The target surface that the binder covered had two faces. One was a stretch of chain near the start of the target, largely loop, with aromatic, aliphatic and proline side chains and many exposed backbone groups. The other was a helix that presented glutamates beside a methionine and an alanine, with a second methionine nearby from a later helix. A binder for this site therefore had to meet greasy patches, open backbone and negative charge all at once.

The target was an addiction module antidote protein of the HigA family, from Bacteroidota; the sequence used may be one domain of it. Such antidotes neutralize a partner toxin. The binder was a helical miniprotein of 81 residues. Every structure and every outcome described here was computed, not measured, so whether any of these designs really binds is unknown.

Target sequence: MSTYKVIGNDGRELRPAFPTHPGEVLEMELEARELKKSSFAMDLRMYPSHFSDILKGRRGISAAIALKLEKALGIDAAFWLRMQMDYDLAIERQKLVEA

Starting design: SESIANLSPEDARKLLKRAADEGGASPESMKLAARRVKKIEPKLPPETREVARLIQEALEKSPKSGAVLILARQFMKGLAQ

A model of the two together, with the target as the first chain:
């Protein structure tokens, strides 16, 4: 329950770089576990092309997918959904700055 | 916003400390990330090298922190720029 912002030495709020799409973390998890992408997609009952889109950041992680990942990898669905939310917000904030 | 690779060690320490409280990653991915950062560490300028060491320490001390894993990945991506 932290509400404090992290303030840098120059007095500005420190922000992490542009939030990572959850697909990037998922790809690293598969690599760390030596799991093949196409086989893993089939284990989730997901078309390999759909799974590839998630890994490449072209498709988001839904709640249903997050629950499949929790069961398969032991990583909470909330973790995947929080990353997706942060990514979506960052994209939308960028649009507001560029408007 | 800037990559953690571009922060001073003091600022990087602050971000890593806050990130350590958030779970979500596996020990396997944390170890992989630590190995990748360690591999590139000797090639880095001194201040960036200190940030790399802080990231490795955080990965080891926070074995389930998804937020620390994300910062480690962002560090490596920032170096590619």

In the starting model, the binder's helix 1 lay along the target's early loop. There K14, L15 and R18 packed against V6, L15 also touched L14, R18 also touched Y4, and E10 and D11 hydrogen-bonded to N9. Helix 2 faced the target's acidic helix: L32 packed on M28, E31 and A32, S29 met E29, and R36 formed a salt bridge with E31. Helix 4 bridged the two faces, with I70 on T20 and M83, Q74 hydrogen-bonded to T20 and to the backbone of F18, and R73 and K77 both paired with E24.

Trial 1 was R73Y, in the binder's helix 4, and it was predicted to be neutral. R73 had packed on the target's E24 and formed a salt bridge with it; Y73 packed on V25 and M28 instead. The binder's L69 lost its packing on M28, and S26 lost a backbone hydrogen bond to E29. Greasy contact made by an aromatic ring may have offset the lost charge pair. The parent stayed as it was.

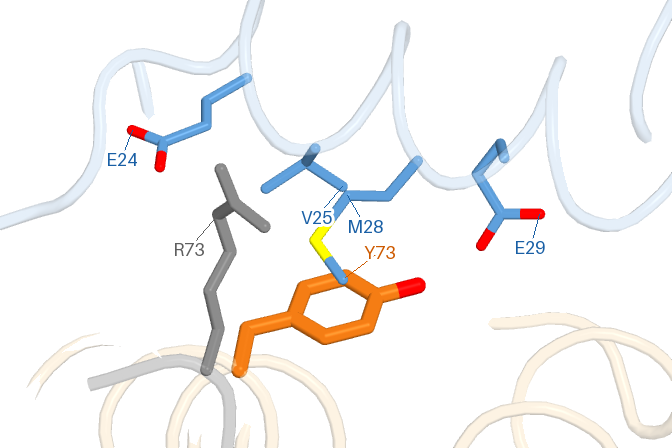
Close-up of R73Y, with the old side chain in gray, the new one in orange and target residues E24, V25, M28 and E29 in blue. Only one of the repeated predictions is pictured each time, with dashes for its possible hydrogen bonds; the text goes by what most predictions agree on, which may be fewer bonds.

Trial 2 was L15Y, in helix 1, and by the score it was level with the parent, which was kept. L15 had packed on the target's V6 and L14, while Y15 held on to L14 only. The hydrogen bond from the binder's E10 to N9 disappeared as well. Tyrosine is larger than leucine but still partly nonpolar, which may be why the exchange cost so little.

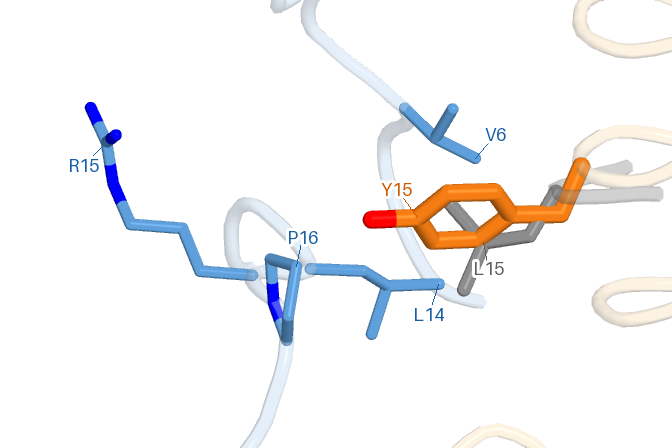
Close-up of L15Y beside target residues V6, L14, R15 and P16.

Trial 3 was E2L, in the binder's leading loop. The model again saw no real difference, and the parent was retained. E2 had paired with the target's A17, backbone to backbone. In the variant that pairing was gone, and L2 sat only loosely near E13, R15, P16 and A17. The lost bond had not involved the glutamate side chain, so the contacts alone do not say why its loss went unpunished.

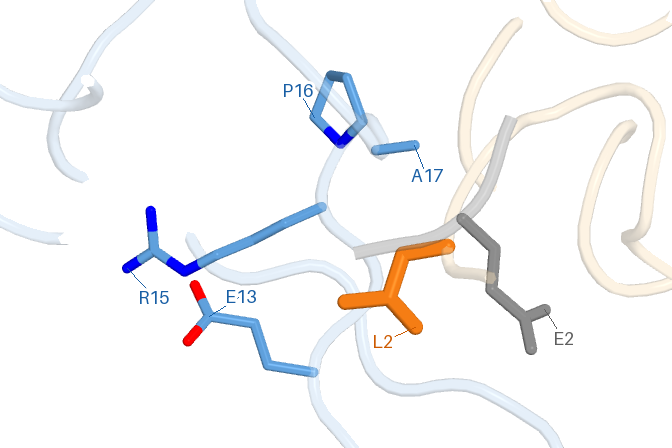
Close-up of E2L beside target residues E13, R15, P16 and A17.

Trial 4 was S8F, just before helix 1, and it too was predicted to be neutral, leaving the parent in place. S8 had only grazed the target's N9, and F8 found no lasting partner on the target. A large aromatic side chain probably adds little where there is no surface for it to cover.

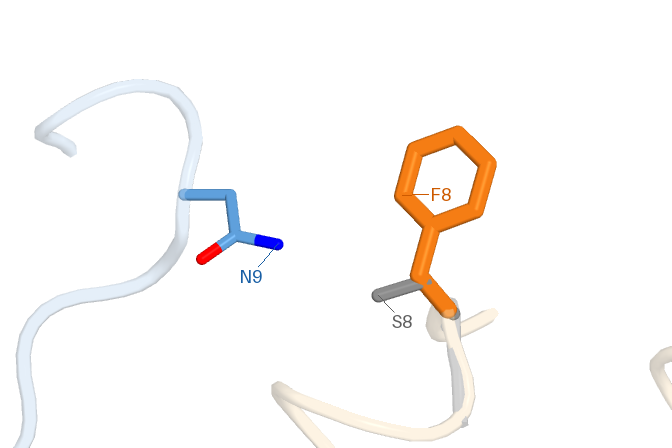
Close-up of S8F beside target residue N9.

Trial 5 was S29A, in helix 2, and this design was more likely to bind, by the model. It became the new parent. S29 had both hydrogen-bonded to the target's E29 and packed on it; A29 kept the packing and gave up the bond. The contact list shows only a loss, so it does not account for the gain. One possibility is that the small, nonpolar alanine kept the close fit without needing a polar partner.

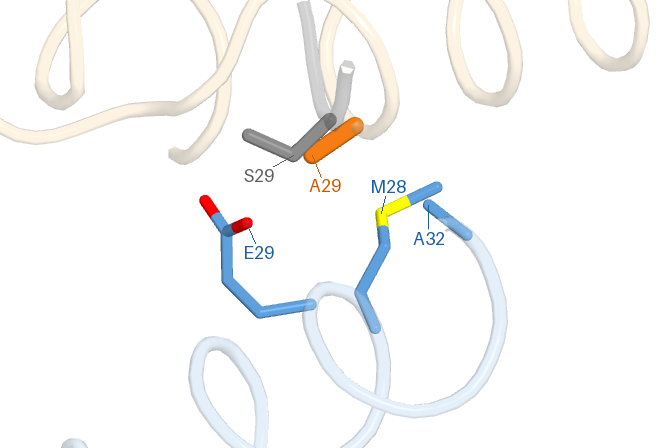
Close-up of S29A beside target residues M28, E29 and A32.

Trial 6 was Q74E, in helix 4, and it was neither superior nor inferior by the score, so Q74 remained in the parent. Q74 had hydrogen-bonded to the target's T20 and to the backbone of F18. E74 kept the bond to T20, lost the one to F18 and packed on P16. Elsewhere in the binder, S3 now packed on F18 and L7 on L14. Both side chains are polar and similar in size, which fits the even result.

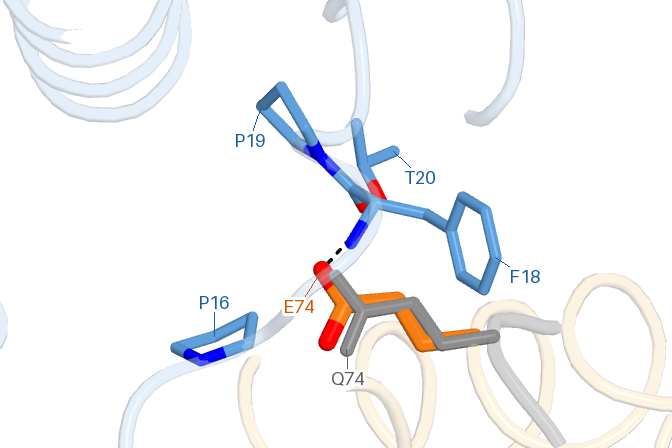
Close-up of Q74E beside target residues P16, F18, P19 and T20.

Trial 7 was G23Q, in the loop between helices 1 and 2, and it was predicted to be deleterious. The parent was unchanged. G23 had come only lightly near the target's F79, and with Q23 the model could no longer place the binder with confidence. Glycine has no side chain, so a long one here may simply have lacked room.

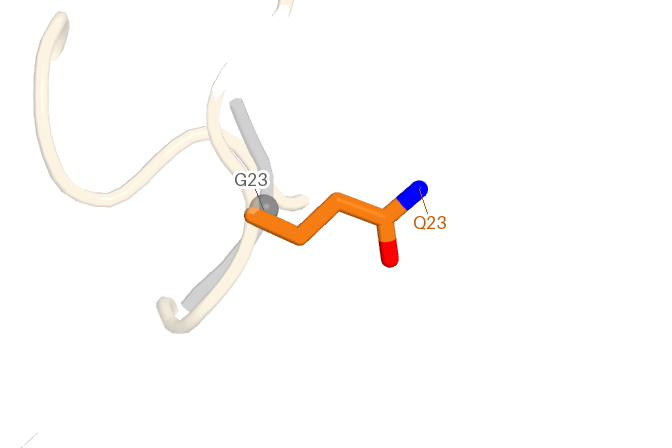
Close-up of G23Q, where no target residue is close enough to be drawn.

Trial 8 combined R18E+E22R+Q74E, and the trio was far superior by the score. All three substitutions joined S29A in the new parent. At the end of helix 1, R18 had packed on the target's Y4 and V6, while E18 packed on V6 alone. E22, in the following loop, had brushed M1 and S2; R22 packed on Y4. In helix 4, E74 kept the hydrogen bond to T20 but not the one to the backbone of F18. The first two substitutions in effect moved a positive charge from position 18 to position 22, which may have suited the target's early loop better. Q74E had been neutral alone in the earlier parent, but the three were not separated here, so none can claim the gain.

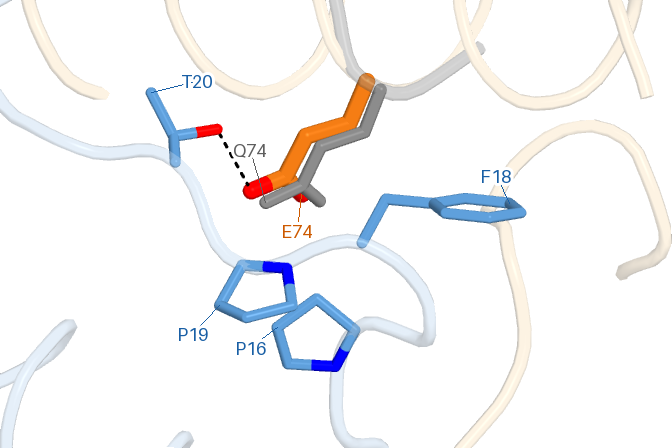
Close-up of Q74E, one of the three substitutions, beside target residues P16, F18, P19 and T20.

Trial 9 was E74I, and it was much less likely to bind, by the model; E74 was kept. The parent's E74 hydrogen-bonded to the target's T20, whereas I74 could only pack on P16. A nonpolar side chain cannot replace that bond, and this is the likeliest reason for the large drop.

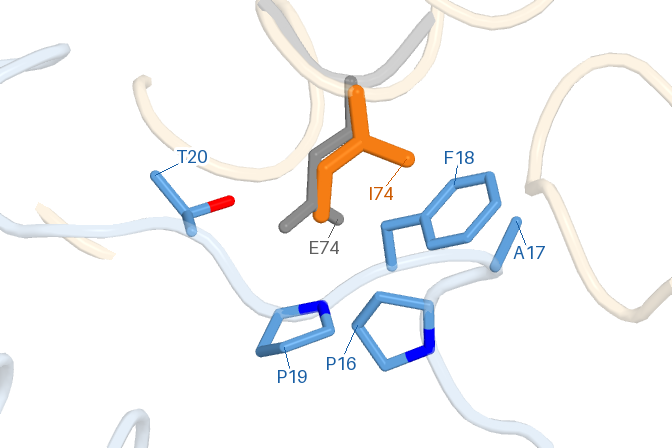
Close-up of E74I beside target residues P16, A17, F18, P19 and T20.

Trial 10 was E10M+R22K+R36H, and the combination was predicted to be strongly deleterious, so none of it was carried forward. In the parent, E10 hydrogen-bonded to the target's N9 and packed on it, R22 packed on Y4, and R36 formed a salt bridge with E31. No trustworthy placement emerged for the variant, so its new contacts cannot be read. M10 could not have kept a side-chain hydrogen bond like E10's, but the share of each substitution is unknown.

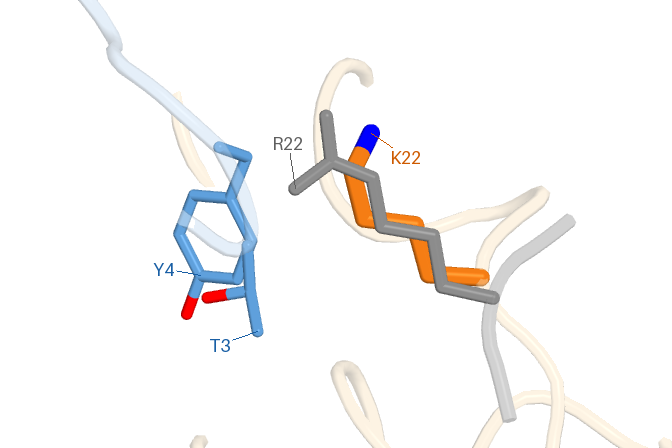
Close-up of R22K, one of the three substitutions, beside target residues T3 and Y4.

Trial 11 was L71I, in helix 4, and it was predicted to be beneficial. I71 entered the parent. L71 had no lasting contact with the target, while I71 packed on Y4. Around it, the binder's E74 gained a hydrogen bond to Y4, S1 packed on A17, and E2 paired with A17 through the backbone. In exchange, D11 lost its contacts with G8, N9 and L14. Leucine and isoleucine are equally greasy and differ only in shape, so a better fit against the tyrosine is a reasonable inference.

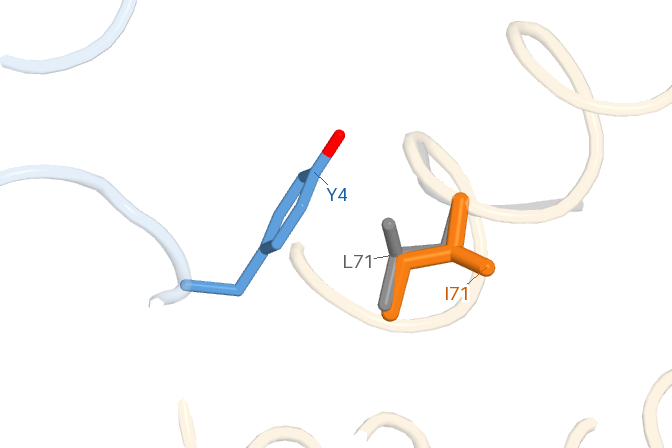
Close-up of L71I beside target residue Y4.

Trial 12 was K17E, in helix 1, and it was inferior by the score; K17 stayed. Neither side chain held a target contact. Elsewhere, the binder's R22 gained a hydrogen bond to the backbone of T3, and A67 packed on T3. These gains do not explain a poorer result. The substitution did reverse a charge, whose effect can reach beyond direct contact.

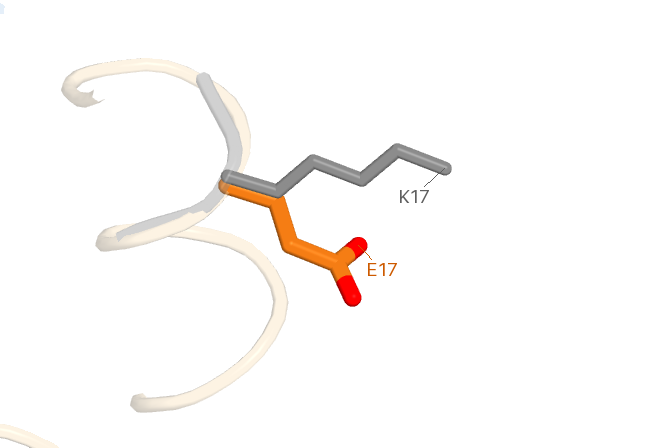
Close-up of K17E, where no target residue is close enough to be drawn.

Trial 13 was K64T, in the loop before helix 4. By the model it was less likely to bind, and the parent kept its lysine. Neither K64 nor T64 touched the target lastingly, and no other contact changed, so the interface offers no explanation. A positive charge was lost, but whether that mattered is open.

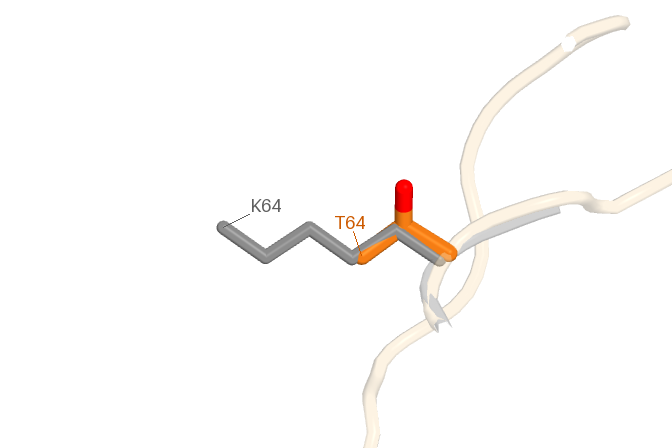
Close-up of K64T, where no target residue is close enough to be drawn.

Trial 14 was E2M+A25I+R36K, and it fell far below the parent by the score; all three were dropped. The parent's E2 packed on the target's L14 and paired through the backbone with R15 and A17, A25 lay loosely near E29 and I75, and R36 held its salt bridge with E31. The variant's placement was too uncertain to interpret. R36K kept the positive charge, so loss of charge at that position cannot be the explanation, and the three effects remain tangled.

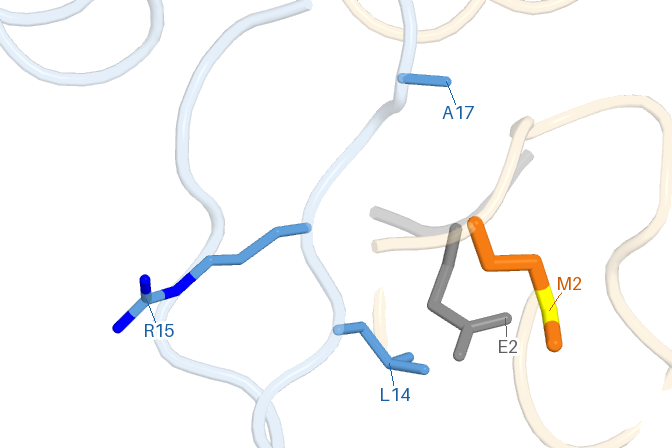
Close-up of E2M, one of the three substitutions, beside target residues L14, R15 and A17.

Trial 15 was G23P+A29T+G66A, and the set was predicted to be heavily deleterious. The parent was untouched. G23 and G66 both lay lightly near the target's F79, and A29 packed on E29. Again the variant had no dependable placement. All three substitutions added bulk, which may have crowded close-fitting places, though the trial cannot say which mattered.

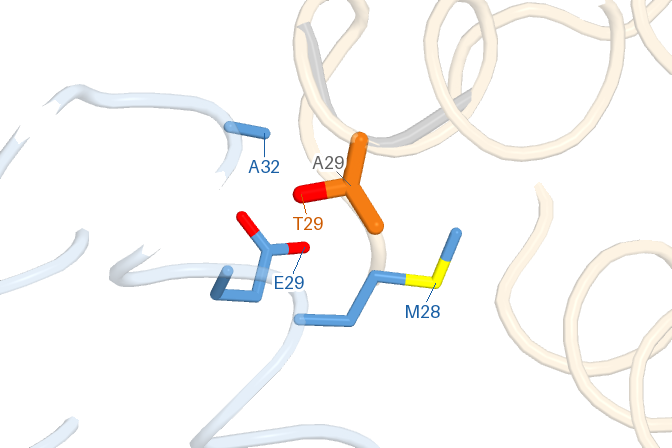
Close-up of A29T, one of the three substitutions, with the variant laid onto the earlier design's pose beside target residues M28, E29 and A32.

Trial 16 was E74V, and it was far less likely to bind, by the model, so E74 stayed once more. The parent's E74 hydrogen-bonded to the target's Y4 and T20, including the backbone of T20, and packed on P16 and T20. V74 kept only the packing on P16. The binder's S1, E2 and K77 also lost contacts, with A17, R15 and F18 respectively, while D11 regained a bond to the backbone of N9. As with isoleucine, a nonpolar side chain could not supply the missing hydrogen bonds.

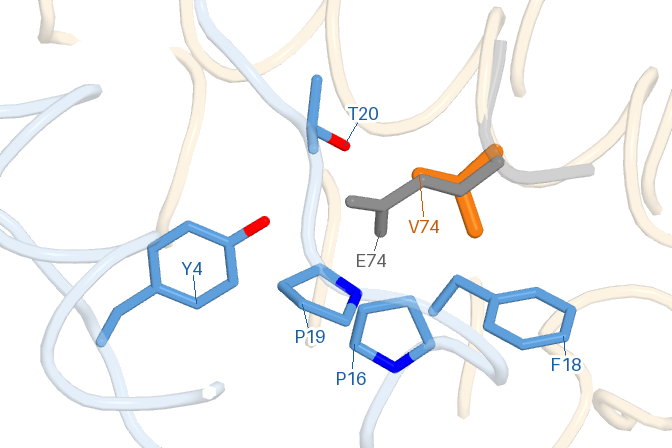
Close-up of E74V beside target residues Y4, P16, F18, P19 and T20.

Trial 17 was L32E+E74R+G78S, and it was predicted to be severely deleterious; the parent stood. L32 had packed on the target's M28, E31 and A32, E74 had made the bonds just described, and G78 had lain close to F18. No reliable placement was found for the variant. L32E would set a negative charge near the target's E31, a plausible source of repulsion, but the three substitutions were not tested apart.

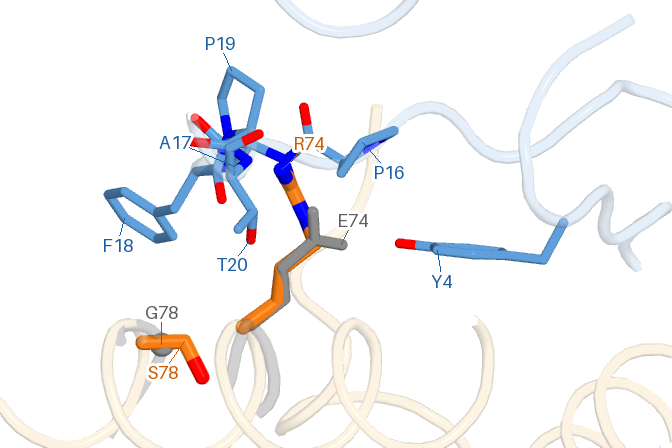
Close-up of E74R and G78S, with the variant laid onto the earlier design's pose beside target residues Y4, P16, A17, F18, P19 and T20.

The best design overall was the parent that came out of trial 11. It carried R18E, E22R, S29A, L71I and Q74E, and was predicted to be far superior to the starting design.

Final design: SESIANLSPEDARKLLKEAADRGGASPEAMKLAARRVKKIEPKLPPETREVARLIQEALEKSPKSGAVLIIAREFMKGLAQ

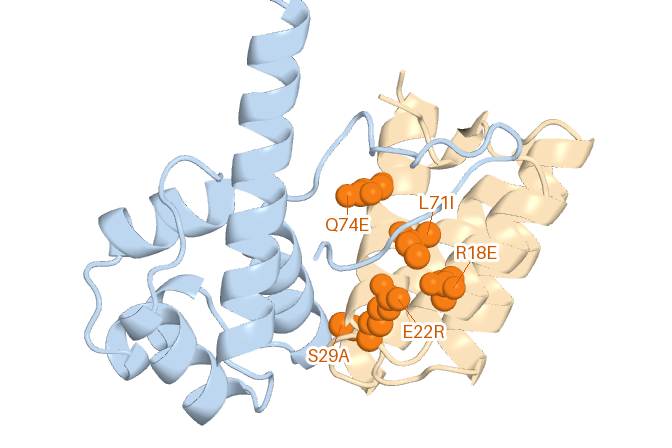
The whole final complex, with the target in pale blue, the binder in pale orange and the side chains that differ from the start as orange spheres.

What this target wants, as far as the predictions show, is a binder whose helix 4 joins the two faces. Position 74 is the clearest lesson: the predictions favor a polar side chain that can hydrogen-bond to the target's T20. Glutamine and glutamate ranked alike in the starting background, while isoleucine and valine each failed badly alone; arginine failed only in company. Beside it, isoleucine at 71 is favored for packing on Y4. I70, against T20, V25 and M83, and K77, paired with E24, also carry the modelled interface, though neither was varied. Position 73 is more forgiving, since arginine and tyrosine ranked alike in the starting design.

Against the target's acidic helix, the predictions favor a small residue at 29, with alanine ahead of serine. They are consistent with a greasy residue at 32, over M28 and A32, and with arginine at 36, facing E31, but replacements at those two were tried only in groups. Along the early loop, L15 can pack on Y4 and V6, although tyrosine there was tolerated at first. The leading segment pairs with R15 and A17 through its backbone, so its side chains seem less decisive. The charge exchange at 18 and 22 is promising but unproven by itself.

What to avoid is a nonpolar side chain at 74 and a long one at G23. Replacing K17 with glutamate or K64 with threonine is also disfavored, for reasons the contacts do not reveal. Caution is sensible at G66 and G78, where substitutions were seen only within failing groups.